Mutating a minibinder against a DUF3052 domain-containing protein

The target was a DUF3052 domain-containing protein from the Bacteroidota/Chlorobiota group, possibly a single domain of it. Its site combined a hydrophobic patch, on strands and a helix, with several lysines and arginines.

Target sequence: MSTGYSKTPLAKKLGIKVGFKIYLYNAPNHYHNLFNELPEHIEYVDTISSMELDLIHAFFKSENTLRDTIVKLKEGLKQNGIIWVSWPKGSSKIETDLNRELVRSIVLETGLVDIKVCAVDEDWSGLKFMYRLKDRK

Starting binder, 93 residues: QKLSKKERKAALKAMREALELYENGKISILEAVFRILKGFGYDVEKYKAAAASGDYTILFKALKAMEEYFSDDDSDLMDNFLLLQKDVREEFQ

Folding the sequences together gives this model.
């Protein structure tokens, strides 16, 4: 099932580029089916190494899991890297105690800053975070 | 302000250069903003005068208006520009 909101391919919406090293946290089983095309040479990694990831896409259903996990994810992110944090939409049947403002509040506490929101599919929203420009070295 | 294709390309290049300097600590946030305004053809002295009086309203409006000039191919530059805008809001709002 394709996203219905935009003609822009999901990979472009997420900012995925050639050669990206990507870490997926708790992604839905159909995650890879969301993409009609991907840039070449994408590397999906199973482990987090310090500051080596170009993009992280992490899926959460609970506040506690997000709080327990987000700092470790941030530590793996390049200072110019992208982290998408996803939670179930209000219209989804997936049970959650998360919403956009709670996700934003929790991740901002780590020092990352929100950029924009994107619908990932029918069930999942995503909020894009990056390091502040002044925090990059 | 409406820019030709050539002017837009030059303006986005100037923005990228200013953002790199700011990110690397080489220029202040206001210097970065004024360089970006200049690259987009704004009368920078008008914005400097307003800022000197503590009024950043026209500066925020100008930065917001620049968002229309990005294409999908400029997504990483757009991200960094949005980050600059958040830094400006935090500092001056």
């Amino acid at each position: 099932m394709s996203t219905g909101y935009s003609k822009t391919p999901l990979a472009k919406k997420l900012g995925i580029k050639v050669g990206f090293k990507i870490y997926l946290y708790n992604a839905p089983n159909h995650y890879h089916n969301l993409f009609n095309e991907l840039p070449e040479h994408i590397e999906y990694v199973d482990t987090i190494s310090s500051m080596e990831l170009d993009l992280i896409h992490a899926f959460f259903k609970s506040e506690n899991t997000l709080r327990d996990t987000i700092v470790k994810l941030k530590e793996g992110l390049k200072q110019n890297g992208i982290i998408w944090v996803s939670w179930p939409k209000g219209s989804s049947k997936i049970e959650t105690d998360l919403n956009r403002e709670l996700v934003r509040s929790i991740v901002l506490e780590t020092g990352l800053v929100d950029i924009k929101v994107c619908a990932v599919d029918e069930d999942w929203s995503g909020l894009k975070f990056m390091y502040r420009l002044k925090d990059r070295k | 302000q409406k820019l030709s294709k050539k002017e837009r390309k030059a303006a986005l290049k100037a923005m990228r250069e200013a953002l790199e300097l700011y990110e690397n600590g080489k220029i202040s946030i206001l210097e970065a903003v004024f360089r970006i305004l200049k690259g987009f053809g704004y009368d920078v002295e008008k914005y400097k005068a307003a800022a000197a009086s503590g009024d950043y309203t026209i500066l925020f409006k100008a930065l917001k208006a620049m968002e229309e000039y990005f294409s999908d191919d400029d997504s990483d530059l757009m991200d960094n520009f949005l980050l600059l805008q958040k830094d400006v809001r935090e500092e001056f709002q």

All structures and binding effects described here were predicted, and none was measured.

Initially, the binder's fifth helix laid Leu82 and Leu83 on the patch formed by target Val113, Ile115, Met130 and Leu133. Its first helix added Tyr22 and Glu23. Each trial mutated the best design so far, called the reference.

1. Carrying Glu23Gln, Leu82Ala and Leu83Glu, the binder was probably far weaker than the reference. Glu23 had formed a salt bridge with target Arg136, while the leucines had covered the hydrophobic patch. The variant could not be placed reliably. Putting a carboxylate on that patch was plausibly costly, though the other mutations may have contributed.

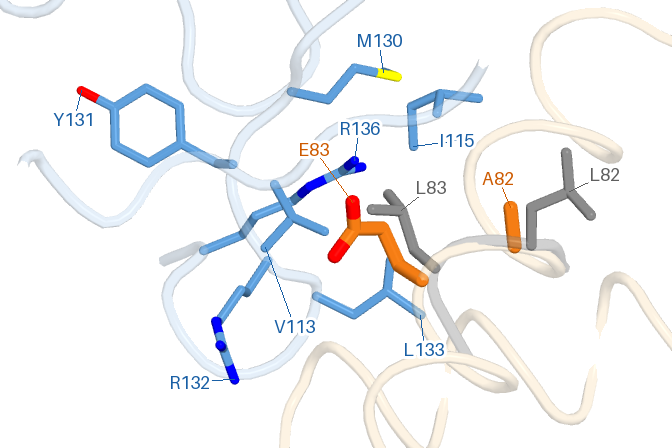
Leu83Glu and Leu82Ala overlaid on the reference pose near target Ile115, Met130 and Leu133, with old side chains gray, new ones orange and target residues blue. These views use one predicted model apiece and draw its polar contacts as dashes; some don't hold up in repeat predictions, and the text doesn't count them.

2. With Ser75Phe and Asp76Ser in place, predicted binding fell sharply. Early in the fifth helix, Ser75 had grazed target Lys17 and Asp76 had paired with its charge. No dependable complex emerged, but removing an acid beside a lysine was a likely liability.

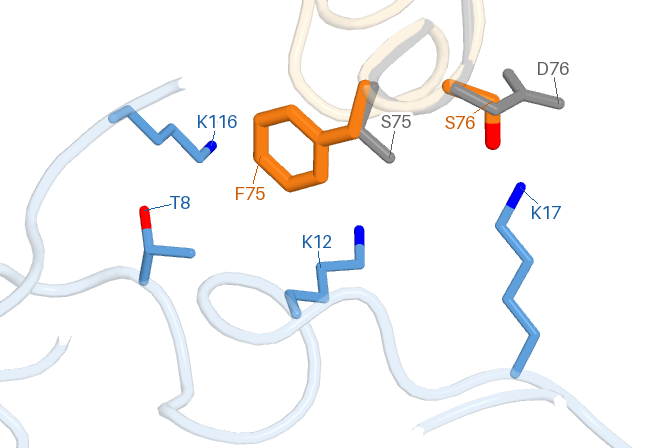
Asp76Ser and Ser75Phe overlaid on the reference pose near target Lys12 and Lys17.

3. For the Glu23Tyr, Asp72Glu and Asp79Arg variant, expected binding was much weaker than the reference's. Glu23 and Asp79 had formed salt bridges with target Arg136 and Lys128 respectively, while loop residue Asp72 had made only glancing contact. The new arrangement was uncertain, but Arg79 might have repelled the lysine that aspartate attracted.

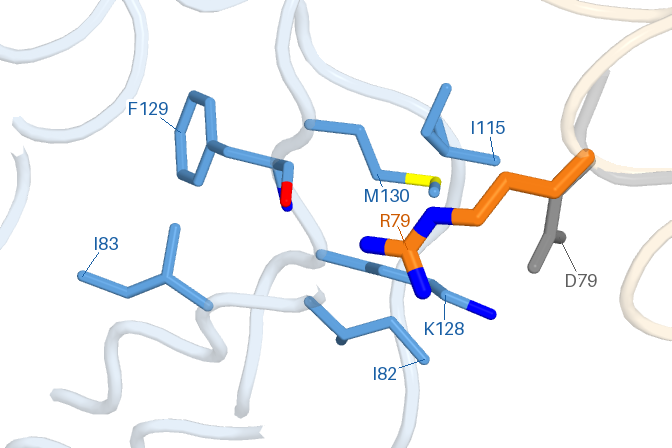
Asp79Arg overlaid on the reference pose near target Ile115, Lys128 and Met130.

4. Versus the reference, the Leu19Tyr and Glu23Asp variant was probably much the weaker binder. In the first helix, Leu19 had brushed target Leu133 and Glu23 had lain against target Arg136. The shorter acid may have fallen short, or the tyrosine may have fitted poorly, but no trustworthy pose was available to decide.

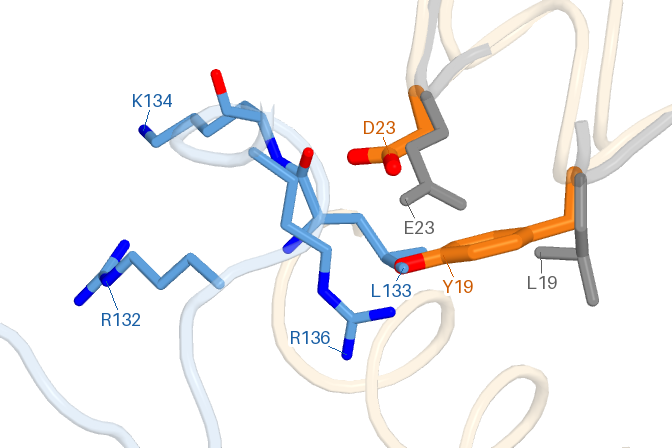
Glu23Asp and Leu19Tyr overlaid on the reference pose near target Leu133 and Arg136.

5. Carrying Tyr69Met, Asp76Glu and Asp87Leu, the binder was probably weaker than the reference. Tyr69, in the fourth helix, had made no steady contact. Asp76 had paired with target Lys17, and fifth-helix Asp87 had skimmed target Arg132, Leu133 and Lys134. The variant's placement was unresolved, though leucine seemed a poor replacement for an acid among basic neighbours.

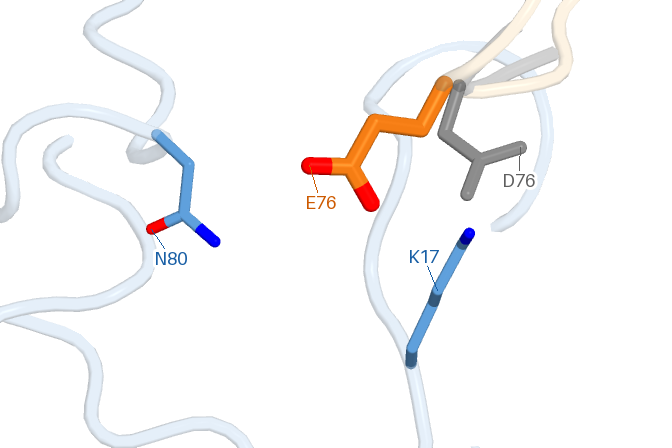
Asp76Glu overlaid on the reference pose near target Lys17.

6. With Lys5Glu, Met78Glu and Leu84Phe in place, predicted binding rose greatly. In the fifth helix, Met78 had lacked a steady partner, whereas Glu78 lay against target Lys116 and formed a salt bridge. Glu5 stayed off the interface, and Phe84, like the leucine, only brushed target Leu133. Binder Leu82 and Asp87 gained contacts with target Lys116 and Lys134 respectively, although Leu83 left target Val113 and Lys86 lost its bridge to target Asp114. The new charge pair was the likeliest explanation, but it was not tested alone. All three mutations were carried forward.

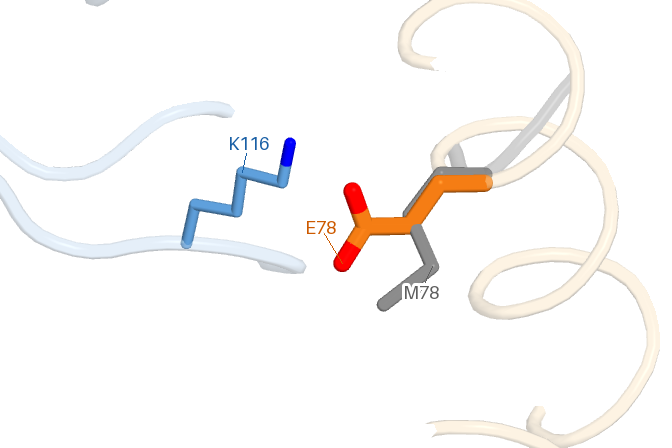
Met78Glu beside target Lys116.

7. For the Glu23Ile and Ser75Trp variant, expected binding was weaker than the new reference's. Ile23 gave up the salt bridge with target Arg136 and rested on target Leu133, while Trp75 met target Lys12 and Lys13. Binder Asp87 also lost a bridge to target Arg132. The added packing apparently did not repay the lost charge pairs.

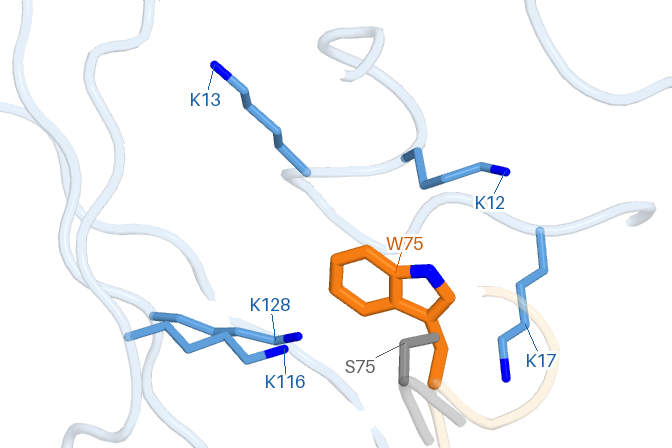
Ser75Trp near target Lys12, Lys13 and Lys17.

8. Versus the reference, the Leu19Tyr and Glu78Thr variant was probably a far weaker binder. Position 19 made no steady contact before or after. Thr78 scarcely reached target Lys116, and binder Leu82 lost that residue too. New polar contacts elsewhere, including binder Asp73 with target Lys12, did not compensate. This supported a role for the acid at 78, although Leu19Tyr had also featured in an earlier predicted loss.

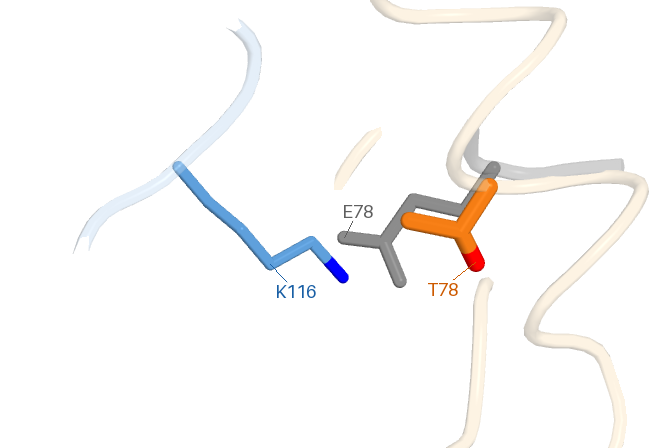
Glu78Thr beside target Lys116.

9. Carrying Leu19Tyr, Asp72Tyr and Asp87Trp, the binder was probably much weaker than the reference. Leu19 and Asp72 had offered little contact, but Asp87 had paired with target Arg132 and hydrogen-bonded to the backbone of target Lys134. No reliable pose was found. Tryptophan lacks the carboxylate suited to those interactions, which may explain part of the drop.

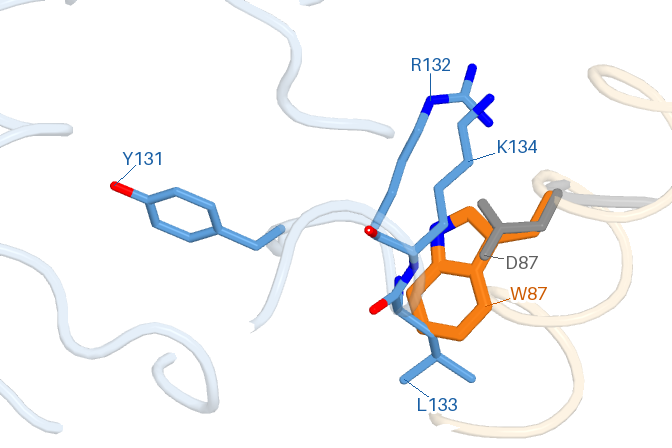
Asp87Trp overlaid on the reference pose near target Arg132 and Lys134.

10. With Leu83Val, Asp87Trp and Glu90Asp in place, predicted binding fell steeply. These fifth-helix mutations shrank a side chain on the hydrophobic patch, removed the acid at 87, and shortened another that had reached target Arg132 and Lys134. The complex could not be modelled with confidence, and their effects could not be separated.

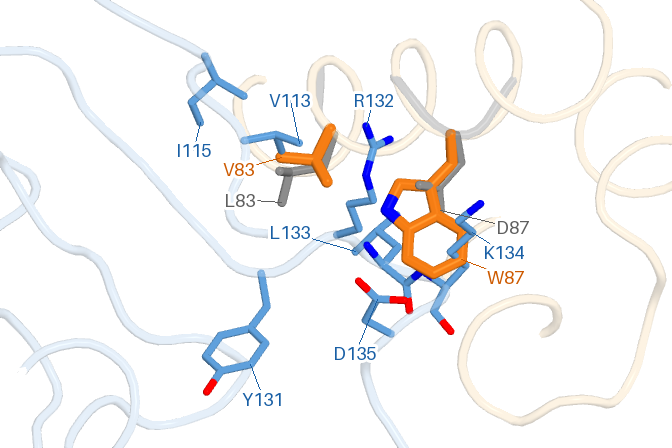
Leu83Val and Asp87Trp overlaid on the reference pose near target Ile115, Arg132 and Leu133.

11. For the Leu83Ala and Gln85Met variant, expected binding was on par with the reference's. Leu83 had sat against target Ile115, Met130 and Leu133, whereas alanine only skimmed the patch. Position 85 stayed out of contact. Binder Asn80 gained a hydrogen bond to target Arg136, and Lys86 regained its bridge to target Asp114, perhaps offsetting the lost packing. Neither mutation was kept.

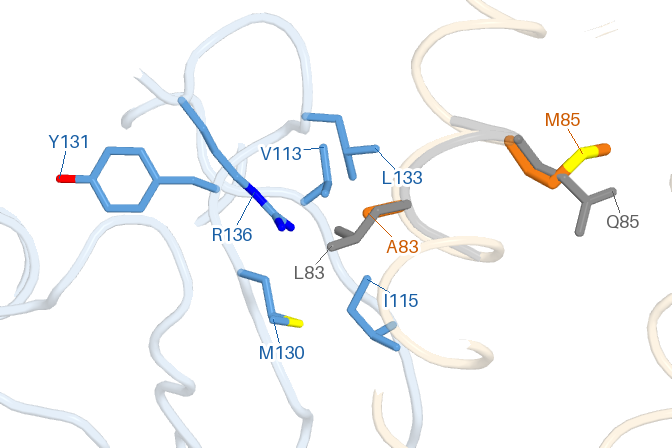
Leu83Ala and Gln85Met, shown with target Ile115, Met130 and Leu133.

12. Versus the reference, the Leu83Met and Phe84Trp variant was probably far weaker. Met83 left target Ile115 but spread across target Val113, Met130, Arg132, Leu133 and Arg136, while Trp84 settled against that same leucine. The contacts looked richer and did not explain the loss.

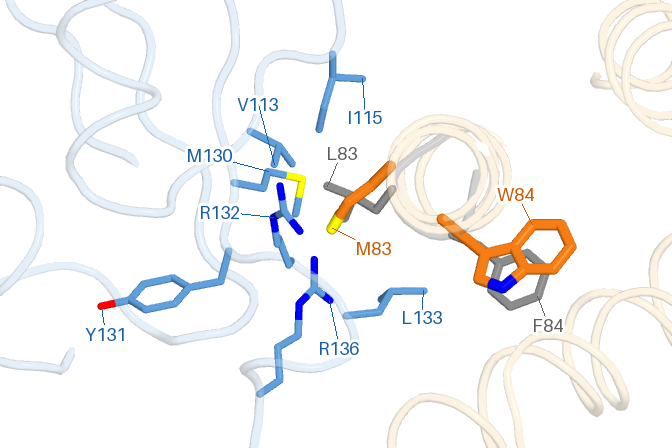
Leu83Met and Phe84Trp near target Val113, Met130 and Leu133.

13. Carrying Tyr22Gln, Gly25Trp and Asp72Gln, the binder was probably much weaker than the reference. Gln22 lost the tyrosine's contact with target Leu133, and neighbouring Glu23 lost its bridge to target Arg136. In the binder's loops, Trp25 found no partner and Gln72 hydrogen-bonded to target Thr8. Removing aromatic cover from the leucine was one plausible cause.

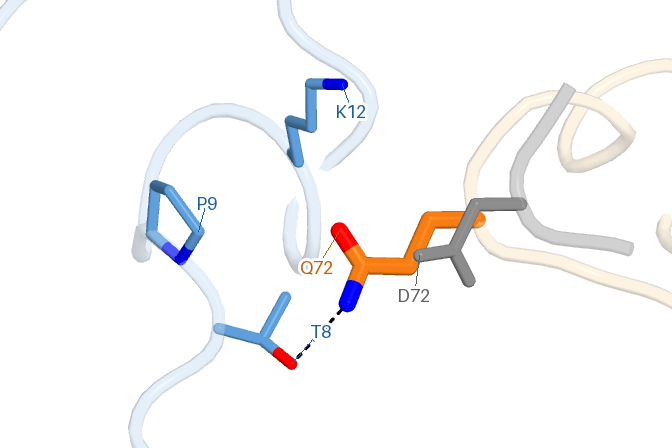
Asp72Gln near target Thr8, Pro9 and Lys12.

14. With Leu83Val and Lys86Ala in place, predicted binding rose. Val83 kept target Met130 and Leu133, exchanging Ile115 for Val113 and Arg132. A helical turn away, Lys86 had sat near the like charge of target Arg104. Alanine removed that presumed repulsion and kept the contact with target Val113 and the backbone hydrogen bond to target Arg132, though not the bond to target Asp114. Binder Asp72 and Ser75 engaged target Lys12 and Lys17 respectively, while Glu23 lost its salt bridge. Both mutations were carried forward, with neither separately credited. Valine's presence here suggested that trial 10 had suffered from its other mutations.

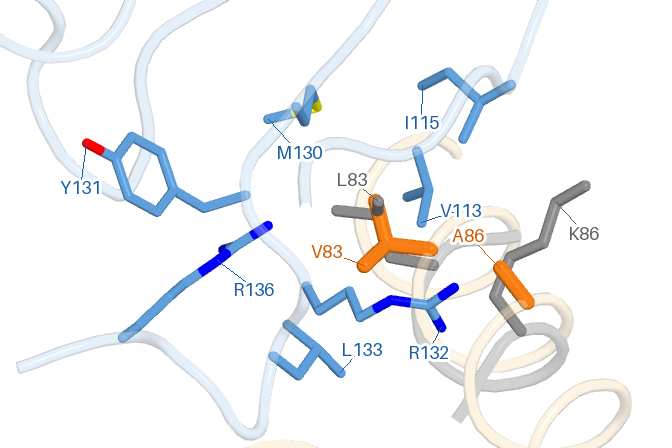
Leu83Val and Lys86Ala near target Val113, Met130, Arg132 and Leu133.

15. For the Tyr22Gln, Ser75Trp and Asp87Trp variant, expected binding was far weaker than the updated reference's. Gln22 hardly reached target Leu133, and Trp75 traded a hydrogen bond with target Lys17 for contact with target Lys12. Trp87 lay across target Arg132, Leu133 and Arg136 and bonded to the backbone of target Tyr131, but the aspartate's salt bridge was gone. The binder shifted, and its Asp72 and Glu78 lost their bridges too, which probably outweighed the new contacts.

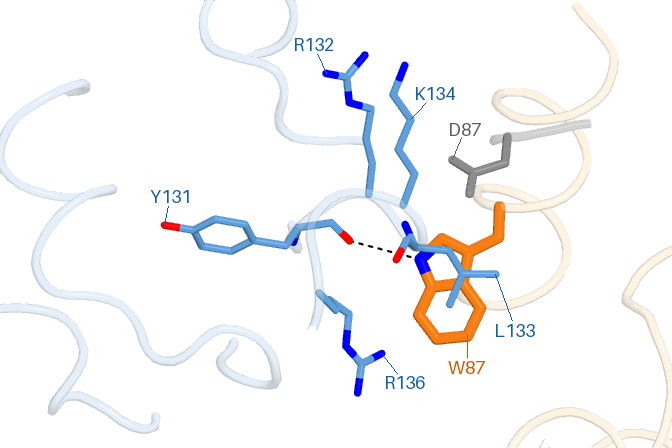
Asp87Trp near target Tyr131, Arg132, Leu133 and Arg136.

16. Versus the reference, the Asp72Trp, Ser75Gln and Val83Trp variant was probably much the weaker binder. Asp72 and Ser75 had held target Lys12 and Lys17, and Val83 had nestled on the hydrophobic patch. No convincing pose emerged, so crowding at 83 and the lost charge at 72 remained only possible causes.

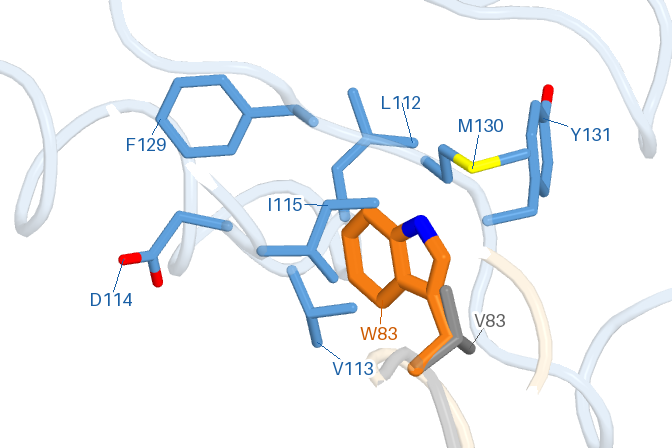
Val83Trp overlaid on the reference pose near target Val113, Ile115 and Met130.

The best design overall came from trial 14. It carried Lys5Glu, Met78Glu, Leu83Val, Leu84Phe and Lys86Ala, and was predicted to bind far more strongly than the start.

Final sequence: QKLSEKERKAALKAMREALELYENGKISILEAVFRILKGFGYDVEKYKAAAASGDYTILFKALKAMEEYFSDDDSDLEDNFLVFQADVREEFQ

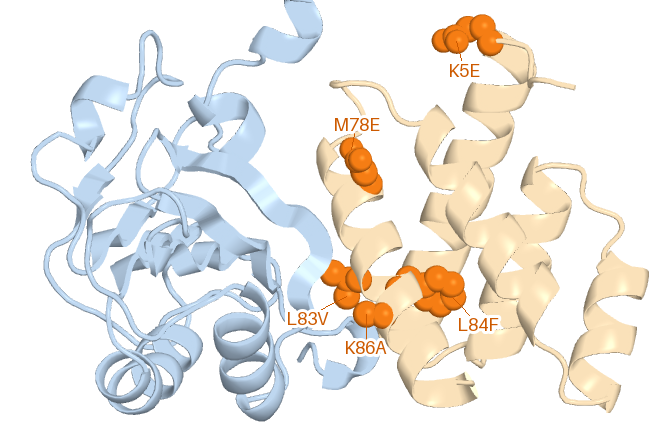
The final complex, with the target pale blue, the binder pale orange and side chains differing from the start as orange spheres.

The predictions favored a compact hydrophobic centre. Binder Leu82 lay on target Ile115, Val83 on the patch, Ala86 on target Val113, and Tyr22 and Phe84 on target Leu133. Around it they favored acids facing the target's basic residues: binder Asp72 with Lys12, Asp76 with Lys17, Glu78 with Lys116, Asp79 with Lys116 and Lys128, and Asp87 and Glu90 with Arg132. Binder Glu23 and Asn80 met target Arg136, and the small, polar Ser75 met target Lys17.

The predictions disfavored variants that removed these acids, replaced Tyr22 with glutamine, put large aromatics at binder positions 19, 72, 75 or 87, or placed a charged, longer or bulkier residue at 83. Because every trial combined mutations, these preferences were inferred from patterns across variants.